# Tuning a nanobody against a bacterial cupin protein

The target was a bacterial cupin type-2 domain-containing protein, and the sequence shown may represent just one domain of it. Its binding site lay mainly along the N-terminal loops and a short helix, with a contribution from the C-terminal tail. The binder was a 122-residue nanobody (VHH), numbered sequentially along its chain rather than by an antibody scheme.

Target sequence: MKITNKLPVKNSKVNIKEKLELFHDYWNPRIVGELNGQYVKLAKFKGEFIWHKHEHEDELFLVIDGEFDMEFPDKTITVKEGEFLIVSAGVEHRSVARKEVSVLVFEPQSTINTGEVKNERTKEELETI

Starting nanobody: QVQLVESGGGSVQPGESLRLSCQASGRTFDILMMAWYRQAPGKQRELVARIFKGGTKEYGDSAWGRFTISRDNTRNTVYLQMTSLNVEDTAVYYCNGVPALDEPGSGPPQYWGRGTQVTVSS

A model of the two together, with the target as the first chain:
Amino acid sequence: MKITNKLPVKNSKVNIKEKLELFHDYWNPRIVGELNGQYVKLAKFKGEFIWHKHEHEDELFLVIDGEFDMEFPDKTITVKEGEFLIVSAGVEHRSVARKEVSVLVFEPQSTINTGEVKNERTKEELETI
Amino acid sequence: QVQLVESGGGSVQPGESLRLSCQASGRTFDILMMAWYRQAPGKQRELVARIFKGGTKEYGDSAWGRFTISRDNTRNTVYLQMTSLNVEDTAVYYCNGVPALDEPGSGPPQYWGRGTQVTVSS
Repeated sequence: MKITNKLPVKNSKVNIKEKLELFHDYWNPRIVGELNGQYVKLAKFKGEFIWHKHEHEDELFLVIDGEFDMEFPDKTITVKEGEFLIVSAGVEHRSVARKEVSVLVFEPQSTINTGEVKNERTKEELETI
Repeated sequence: QVQLVESGGGSVQPGESLRLSCQASGRTFDILMMAWYRQAPGKQRELVARIFKGGTKEYGDSAWGRFTISRDNTRNTVYLQMTSLNVEDTAVYYCNGVPALDEPGSGPPQYWGRGTQVTVSS
């Protein structure tokens, strides 16, 4: 039997590392919190994602463990443990992780992972854990 | 595999308290999270509370302020202390356990108890 989890009440803490133990797949974010029309998501990256952009959403990527490269058409920025990067709306990008990285993503609830690209990697409904 | 057995259910009057227990047995050394869910007649099963191996507790809306989850890792037992019970708390209460996975990309199997009935009536 599959049970859809609901977010716990606010005014209580979430332990990020304990949540990260609950899943092991890549490029499939889990919702762990919500506030002000935005989600707090946890994901694991390994390999290369697709080039995409979000016309109307900024995205924050905060590295919990490991590191990854955020690739832009004109530059690459490495984001390391304890650092974050905000990708502005309209900017083409992709994430590249040579080794597994654990990331917190903070972004509007409307954000679709592949942006305007629709393919087999598109996740329109995310698991809440 | 893991087996979960609930106990402590019963009939009480509004305002009274109950303590539920869930004993885990079998291959229990790596259970990451244990939880209580409940299902009232005609309703979907809902989260009541969950507790992680490291001790973090999370509560659903219905439990906040009235119920307390706790875990004894030595005994592989999770408890739900319920206070200020009312008729809306009448349900079957299920224990749930989520073990660690040893392979990437797989969702963990979830283990469920058979449930224990809690009835609150005057």

Nothing here was measured in a laboratory: all structures and binding effects were computational predictions.

In the starting model, the binder's CDR2 lay against the target's helix, with F52 resting on target E18, K19 and L22. From CDR1, L32 met target E21, and from CDR3, L101 met target H24. The binder's framework covered target M1, I3 and V9. Each variant was built on the best design so far, called the reference, and compared with it.

## 1. I31L and L32F

With I31L and L32F in CDR1, predicted affinity for the target fell sharply. In the reference, binder I31 had no consistent contact, while L32 lay against target E21. The variant could not be placed reliably on the target, so its contacts were unknown. A rigid phenyl ring may have fitted poorly beside the helix, but the two mutations could not be judged separately. The starting design remained the reference.

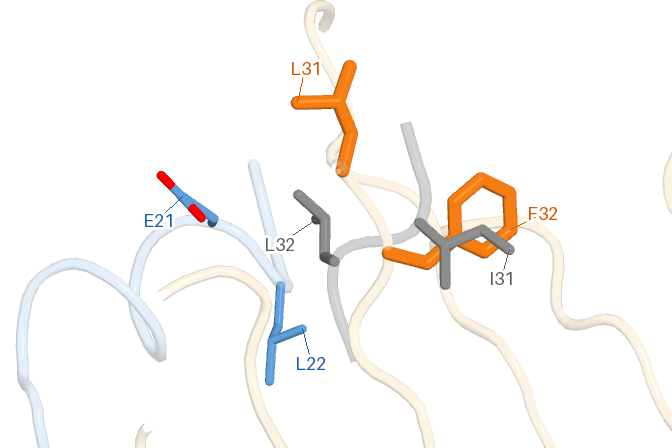
Binder mutations L32F and I31L near target E21 and L22, with old side chains in gray, new ones in orange and target residues in blue. Each close-up shows one of several predicted models, with close polar atoms joined by dashes; a bond that most other predictions lack is treated as absent in the text.

## 2. T56I

After T56I, the binder was predicted to bind much more loosely. Threonine at this CDR2 position had packed against target N15 and hydrogen-bonded to target E18. Isoleucine keeps the branched shape but replaces the hydroxyl with hydrocarbon, leaving no side-chain donor for the glutamate. That may explain why no convincing complex emerged, and the mutation was dropped.

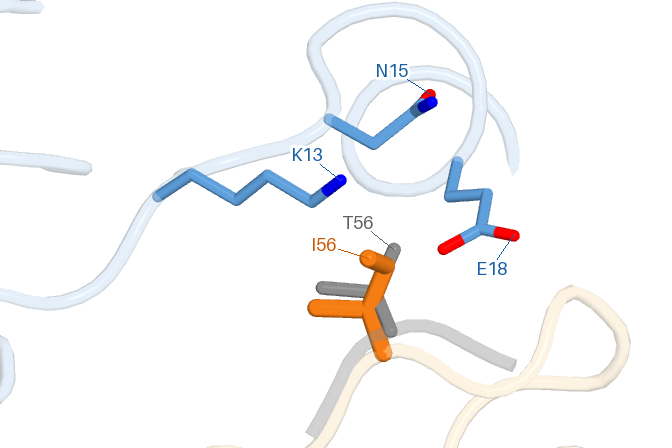
Binder T56I beside target K13, N15 and E18.

## 3. T56S

For T56S, the computed effect on binding was unfavorable, though milder than for isoleucine. Serine kept the hydrogen bond to target E18 but, lacking threonine's methyl group, no longer packed against target N15. Binder F52 also lost its contact with target L22. Together, the two substitutions suggested that the hydroxyl mattered most and the methyl added useful packing. T56 was retained.

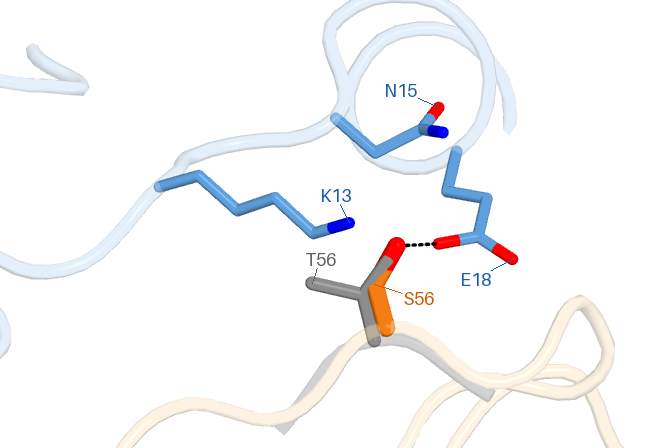
Binder T56S with target K13, N15 and E18.

## 4. G54D and Y59R

When G54D and Y59R were introduced into CDR2, predicted affinity dropped steeply. Both original residues had hydrogen-bonded through their backbones, G54 to target E18 and Y59 to the backbone of target V9. The variant had no dependable binding orientation. Aspartate may have brought a repelling charge toward target E18, and arginine may have suited the lysine-rich target loop poorly. Either could have been responsible, and neither was kept.

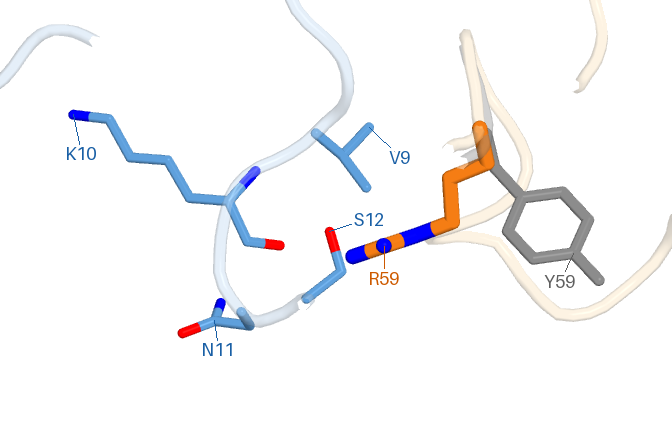
Binder Y59R near target V9, K10, N11 and S12, with the variant laid onto the earlier design's pose.

## 5. T56P and P104V

After T56P in CDR2 and P104V in CDR3, the binder was expected to hold the target far more weakly. Binder P104 had only grazed target H24, whereas T56 had engaged target N15 and E18. Proline offers no hydroxyl and restricts the backbone, so the uncertain placement of this variant was consistent with the earlier results at position 56. The valine may also have contributed by changing the shape of CDR3. Both mutations were discarded.

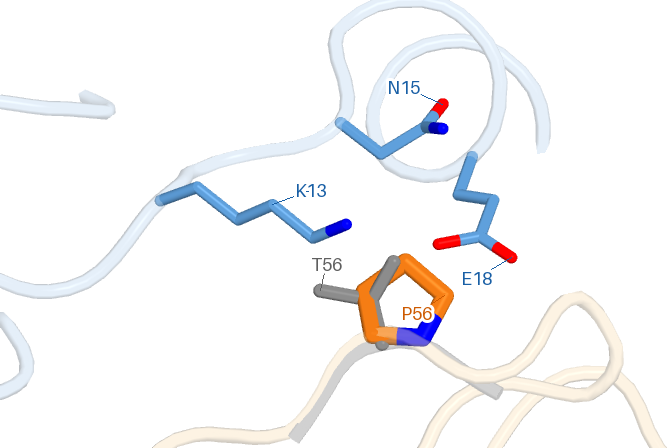
Binder T56P overlaid on the earlier design's pose, alongside target K13, N15 and E18.

## 6. F52N and L101A

The pairing of F52N in CDR2 and L101A in CDR3 was modelled as strongly unfavorable for binding. The phenyl ring of F52 had covered target E18, K19 and L22, and L101 had leaned on target H24. Even charged residues offer hydrocarbon stems for such packing, which a small polar asparagine would cover poorly. Alanine likewise has less reach than leucine. Lost nonpolar surface was a plausible reason why no credible complex formed, although each mutation's share was unknown. The reference was unchanged.

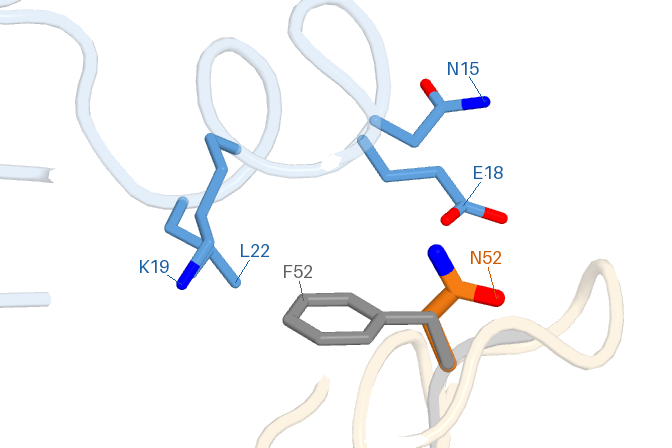
Binder F52N placed on the earlier design's pose, with target N15, E18, K19 and L22.

## 7. R50D and E58K

With R50D and E58K, modelled affinity decreased greatly. These mutations reversed two charges in CDR2. Binder R50 had hydrogen-bonded to the backbone of target I129 while sitting close to the like-charged target K19. Binder E58 had formed a salt bridge with that same lysine and packed on target P8. The variant's position on the target was unresolved. Any benefit of an acid at position 50 may have been outweighed by replacing K19's partner with another positive charge. Neither change was carried forward.

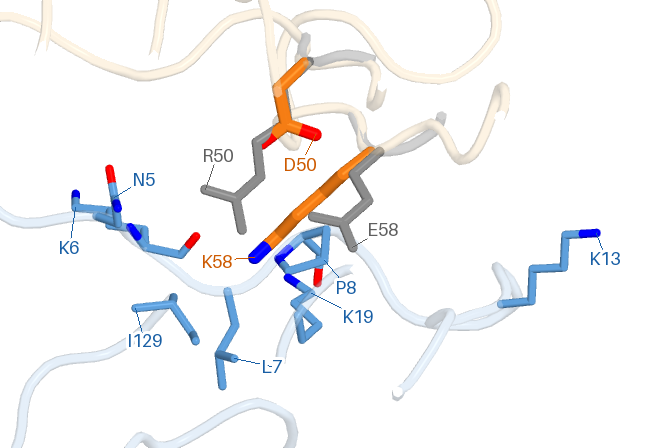
Binder E58K and R50D superimposed on the earlier design's pose, among target N5, K6, L7, P8, K13, K19 and I129.

## 8. T56D

After T56D, the binder was predicted to bind more loosely. Aspartate formed a salt bridge with target K13 and a hydrogen bond to target N15. However, it pressed a negative charge against target E18, where threonine had made a hydrogen bond. Binder G54 lost its backbone bond to E18, and F52 lost contact with target L22. New packing of binder Y37 on target N5 and binder V98 on target L22 apparently did not compensate. A new salt bridge can be poor value when it puts like charges side by side, and T56 stayed.

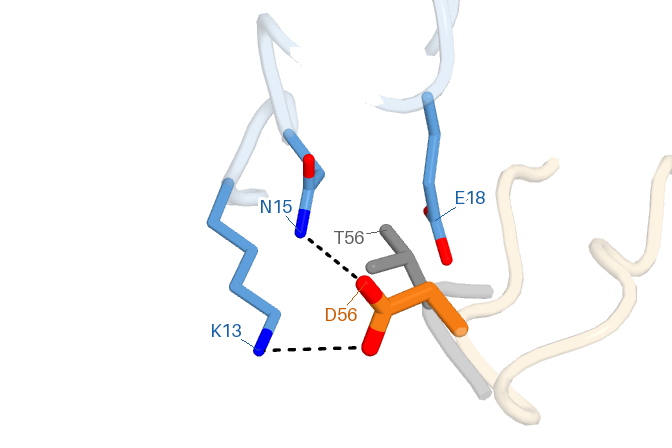
Binder T56D next to target K13, N15 and E18.

## 9. G54P

For G54P, the predicted effect was a large loss of binding. The glycine backbone had hydrogen-bonded to target E18. Proline has no backbone NH to donate and cannot adopt many of the conformations open to glycine. Either property might explain the lack of a well-defined complex. Like the earlier variant containing G54D, this result was compatible with a need for glycine here, and the mutation was set aside.

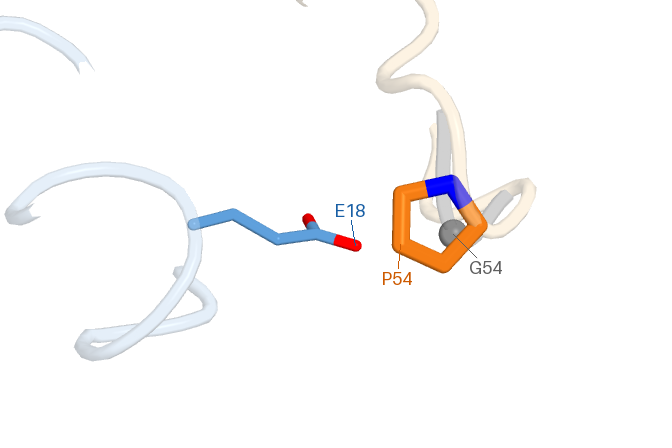
Binder G54P with target E18.

## 10. G55K

With G55K, computed affinity fell markedly. Binder G55 had only brushed target E18, and the lysine variant gave no trustworthy binding arrangement. The contacts did not explain so large an effect. One possibility was that glycine's flexibility let CDR2 turn in a way that positioned its neighbors, G54 and T56. The glycine was kept.

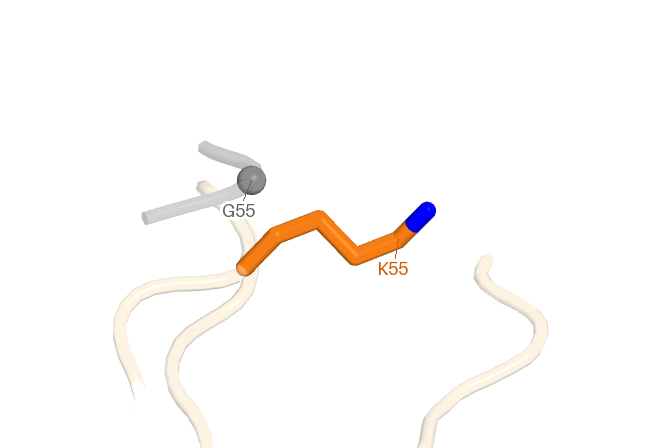
Binder G55K, with no target residue close enough to be drawn.

## 11. Y59W

After Y59W, the binder was expected to bind about as before. Tryptophan preserved the backbone hydrogen bond with target V9 and added packing on target S12. Elsewhere, binder T56 gained contact with target K13, W64 with target N11, and L101 made a backbone hydrogen bond to target H24. Binder Y37 lost its contact with target I3. The position seemed to tolerate a larger aromatic ring, but the extra contacts brought no clear predicted gain, so the starting design remained the reference.

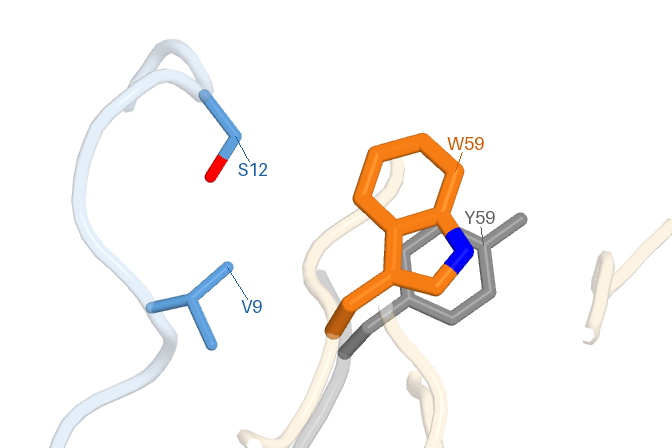
Binder Y59W beside target V9 and S12.

## 12. L32F and E58R

The combination of L32F and E58R was predicted to be highly unfavorable for binding. It replaced the leucine that packed on target E21 and the glutamate that paired with target K19, and no reliable complex was obtained. As with E58K, a positive side chain facing K19 offered a plausible explanation. However, L32F had also appeared in the first variant, and neither position was ever mutated alone. Both mutations were rejected.

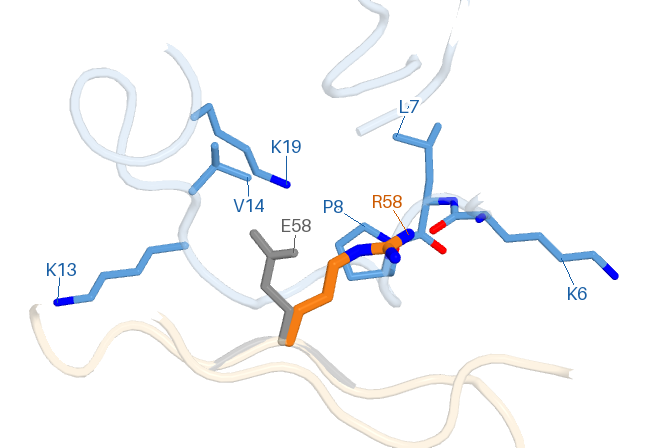
Binder E58R set onto the earlier design's pose, near target K6, L7, P8, K13, V14 and K19.

## 13. S106R and Q110Y

With S106R and Q110Y in CDR3, predicted affinity increased. Neither original residue had maintained a contact with the target. The new R106 lightly touched target H24, while Y110 hydrogen-bonded to E127 in the target's tail. Tyrosine carries a hydroxyl at the end of a rigid ring, which suits reaching a carboxylate at the edge of an interface. The pair thus appeared to extend the binding surface, although the gain could not be assigned to either alone. This variant became the reference.

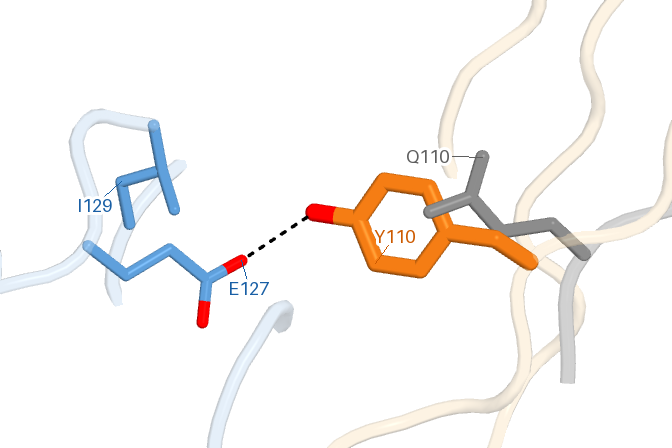
Binder Q110Y with target E127 and I129.

## 14. R50Q and Y59F

After R50Q and Y59F were added in CDR2, the binder was predicted to bind more tightly. Glutamine gave up arginine's hydrogen bond to the backbone of target I129 and bonded to target K6 instead. It also removed the positive charge near target K19 while leaving that lysine's partner, binder E58, in place, unlike the earlier double charge reversal. Position 59 stayed aromatic, but its backbone hydrogen bond moved from target V9 to S12.

The surrounding interface shifted too. Binder M33 gained packing on target L22, and framework residues Y37 and Q44 hydrogen-bonded to target K6 and N5, respectively. Binder R45 lost a backbone bond with target T4, E58 left target P8, and W64 left target V9. Relief of charge repulsion was a reasonable interpretation, but neither mutation was tested alone. Both joined the reference.

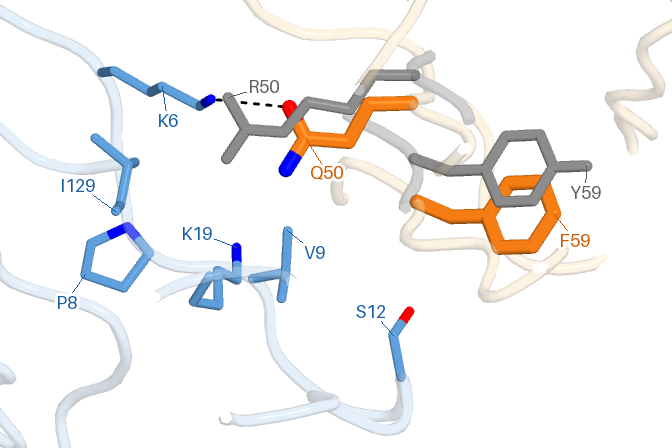
Binder R50Q and Y59F among target K6, P8, V9, S12, K19 and I129.

## 15. P109E

For P109E, the computed effect on binding was favorable. Neither proline nor glutamate made a lasting target contact at this CDR3 position, so the benefit was presumably indirect. Binder R106 gained a backbone-to-backbone hydrogen bond with target D25, while binder P108 lost its packing on target L22. Removing proline's constraint may have let the loop settle differently against the target. The mutation was carried forward.

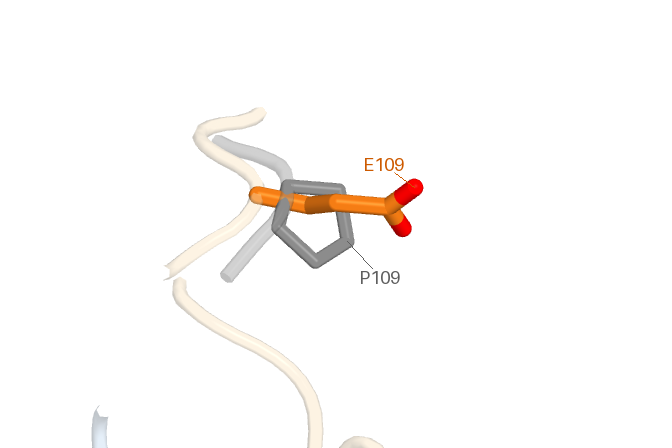
Binder P109E, which had no target residue near enough to be shown.

## The resulting design and the target's preferences

The best design overall combined R50Q, Y59F, S106R, P109E and Q110Y. It was predicted to bind much better than the starting nanobody, with a confidently modelled interface.

Final nanobody: QVQLVESGGGSVQPGESLRLSCQASGRTFDILMMAWYRQAPGKQRELVAQIFKGGTKEFGDSAWGRFTISRDNTRNTVYLQMTSLNVEDTAVYYCNGVPALDEPGRGPEYYWGRGTQVTVSS

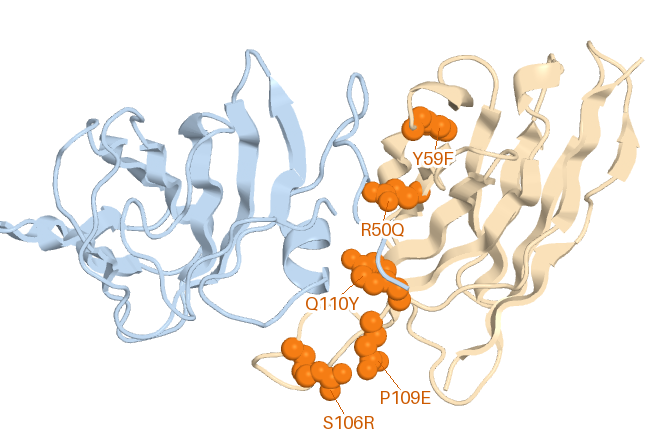
The final complex, with the target in pale blue, the binder in pale orange and side chains that differ from the start as orange spheres.

The predictions favored preserving the CDR2 surface that faced the target's helix. Binder T56 supplied a hydroxyl for target E18 and a methyl for packing, and glycines were preferred at positions 54 and 55. With less direct evidence, from paired mutations, they also favored an aromatic F52 over target E18, K19 and L22, an acidic E58 opposite target K19, and leucines at binder positions 32 and 101. A neutral, polar Q50 and an aromatic residue at 59 suited the target's lysine-rich stretch.

In CDR3, the favored arrangement had Y110 reaching target E127, the backbone of R106 bonding with target H24 and D25, and glutamate replacing proline at 109. Framework residues Y37, Q44, R45 and W112 covered the target's N-terminus, though none was varied. The predictions argued against putting a positive charge opposite target K19 or a negative one beside target E18, stripping nonpolar surface from the interface, and stiffening or crowding the binder's glycine pair.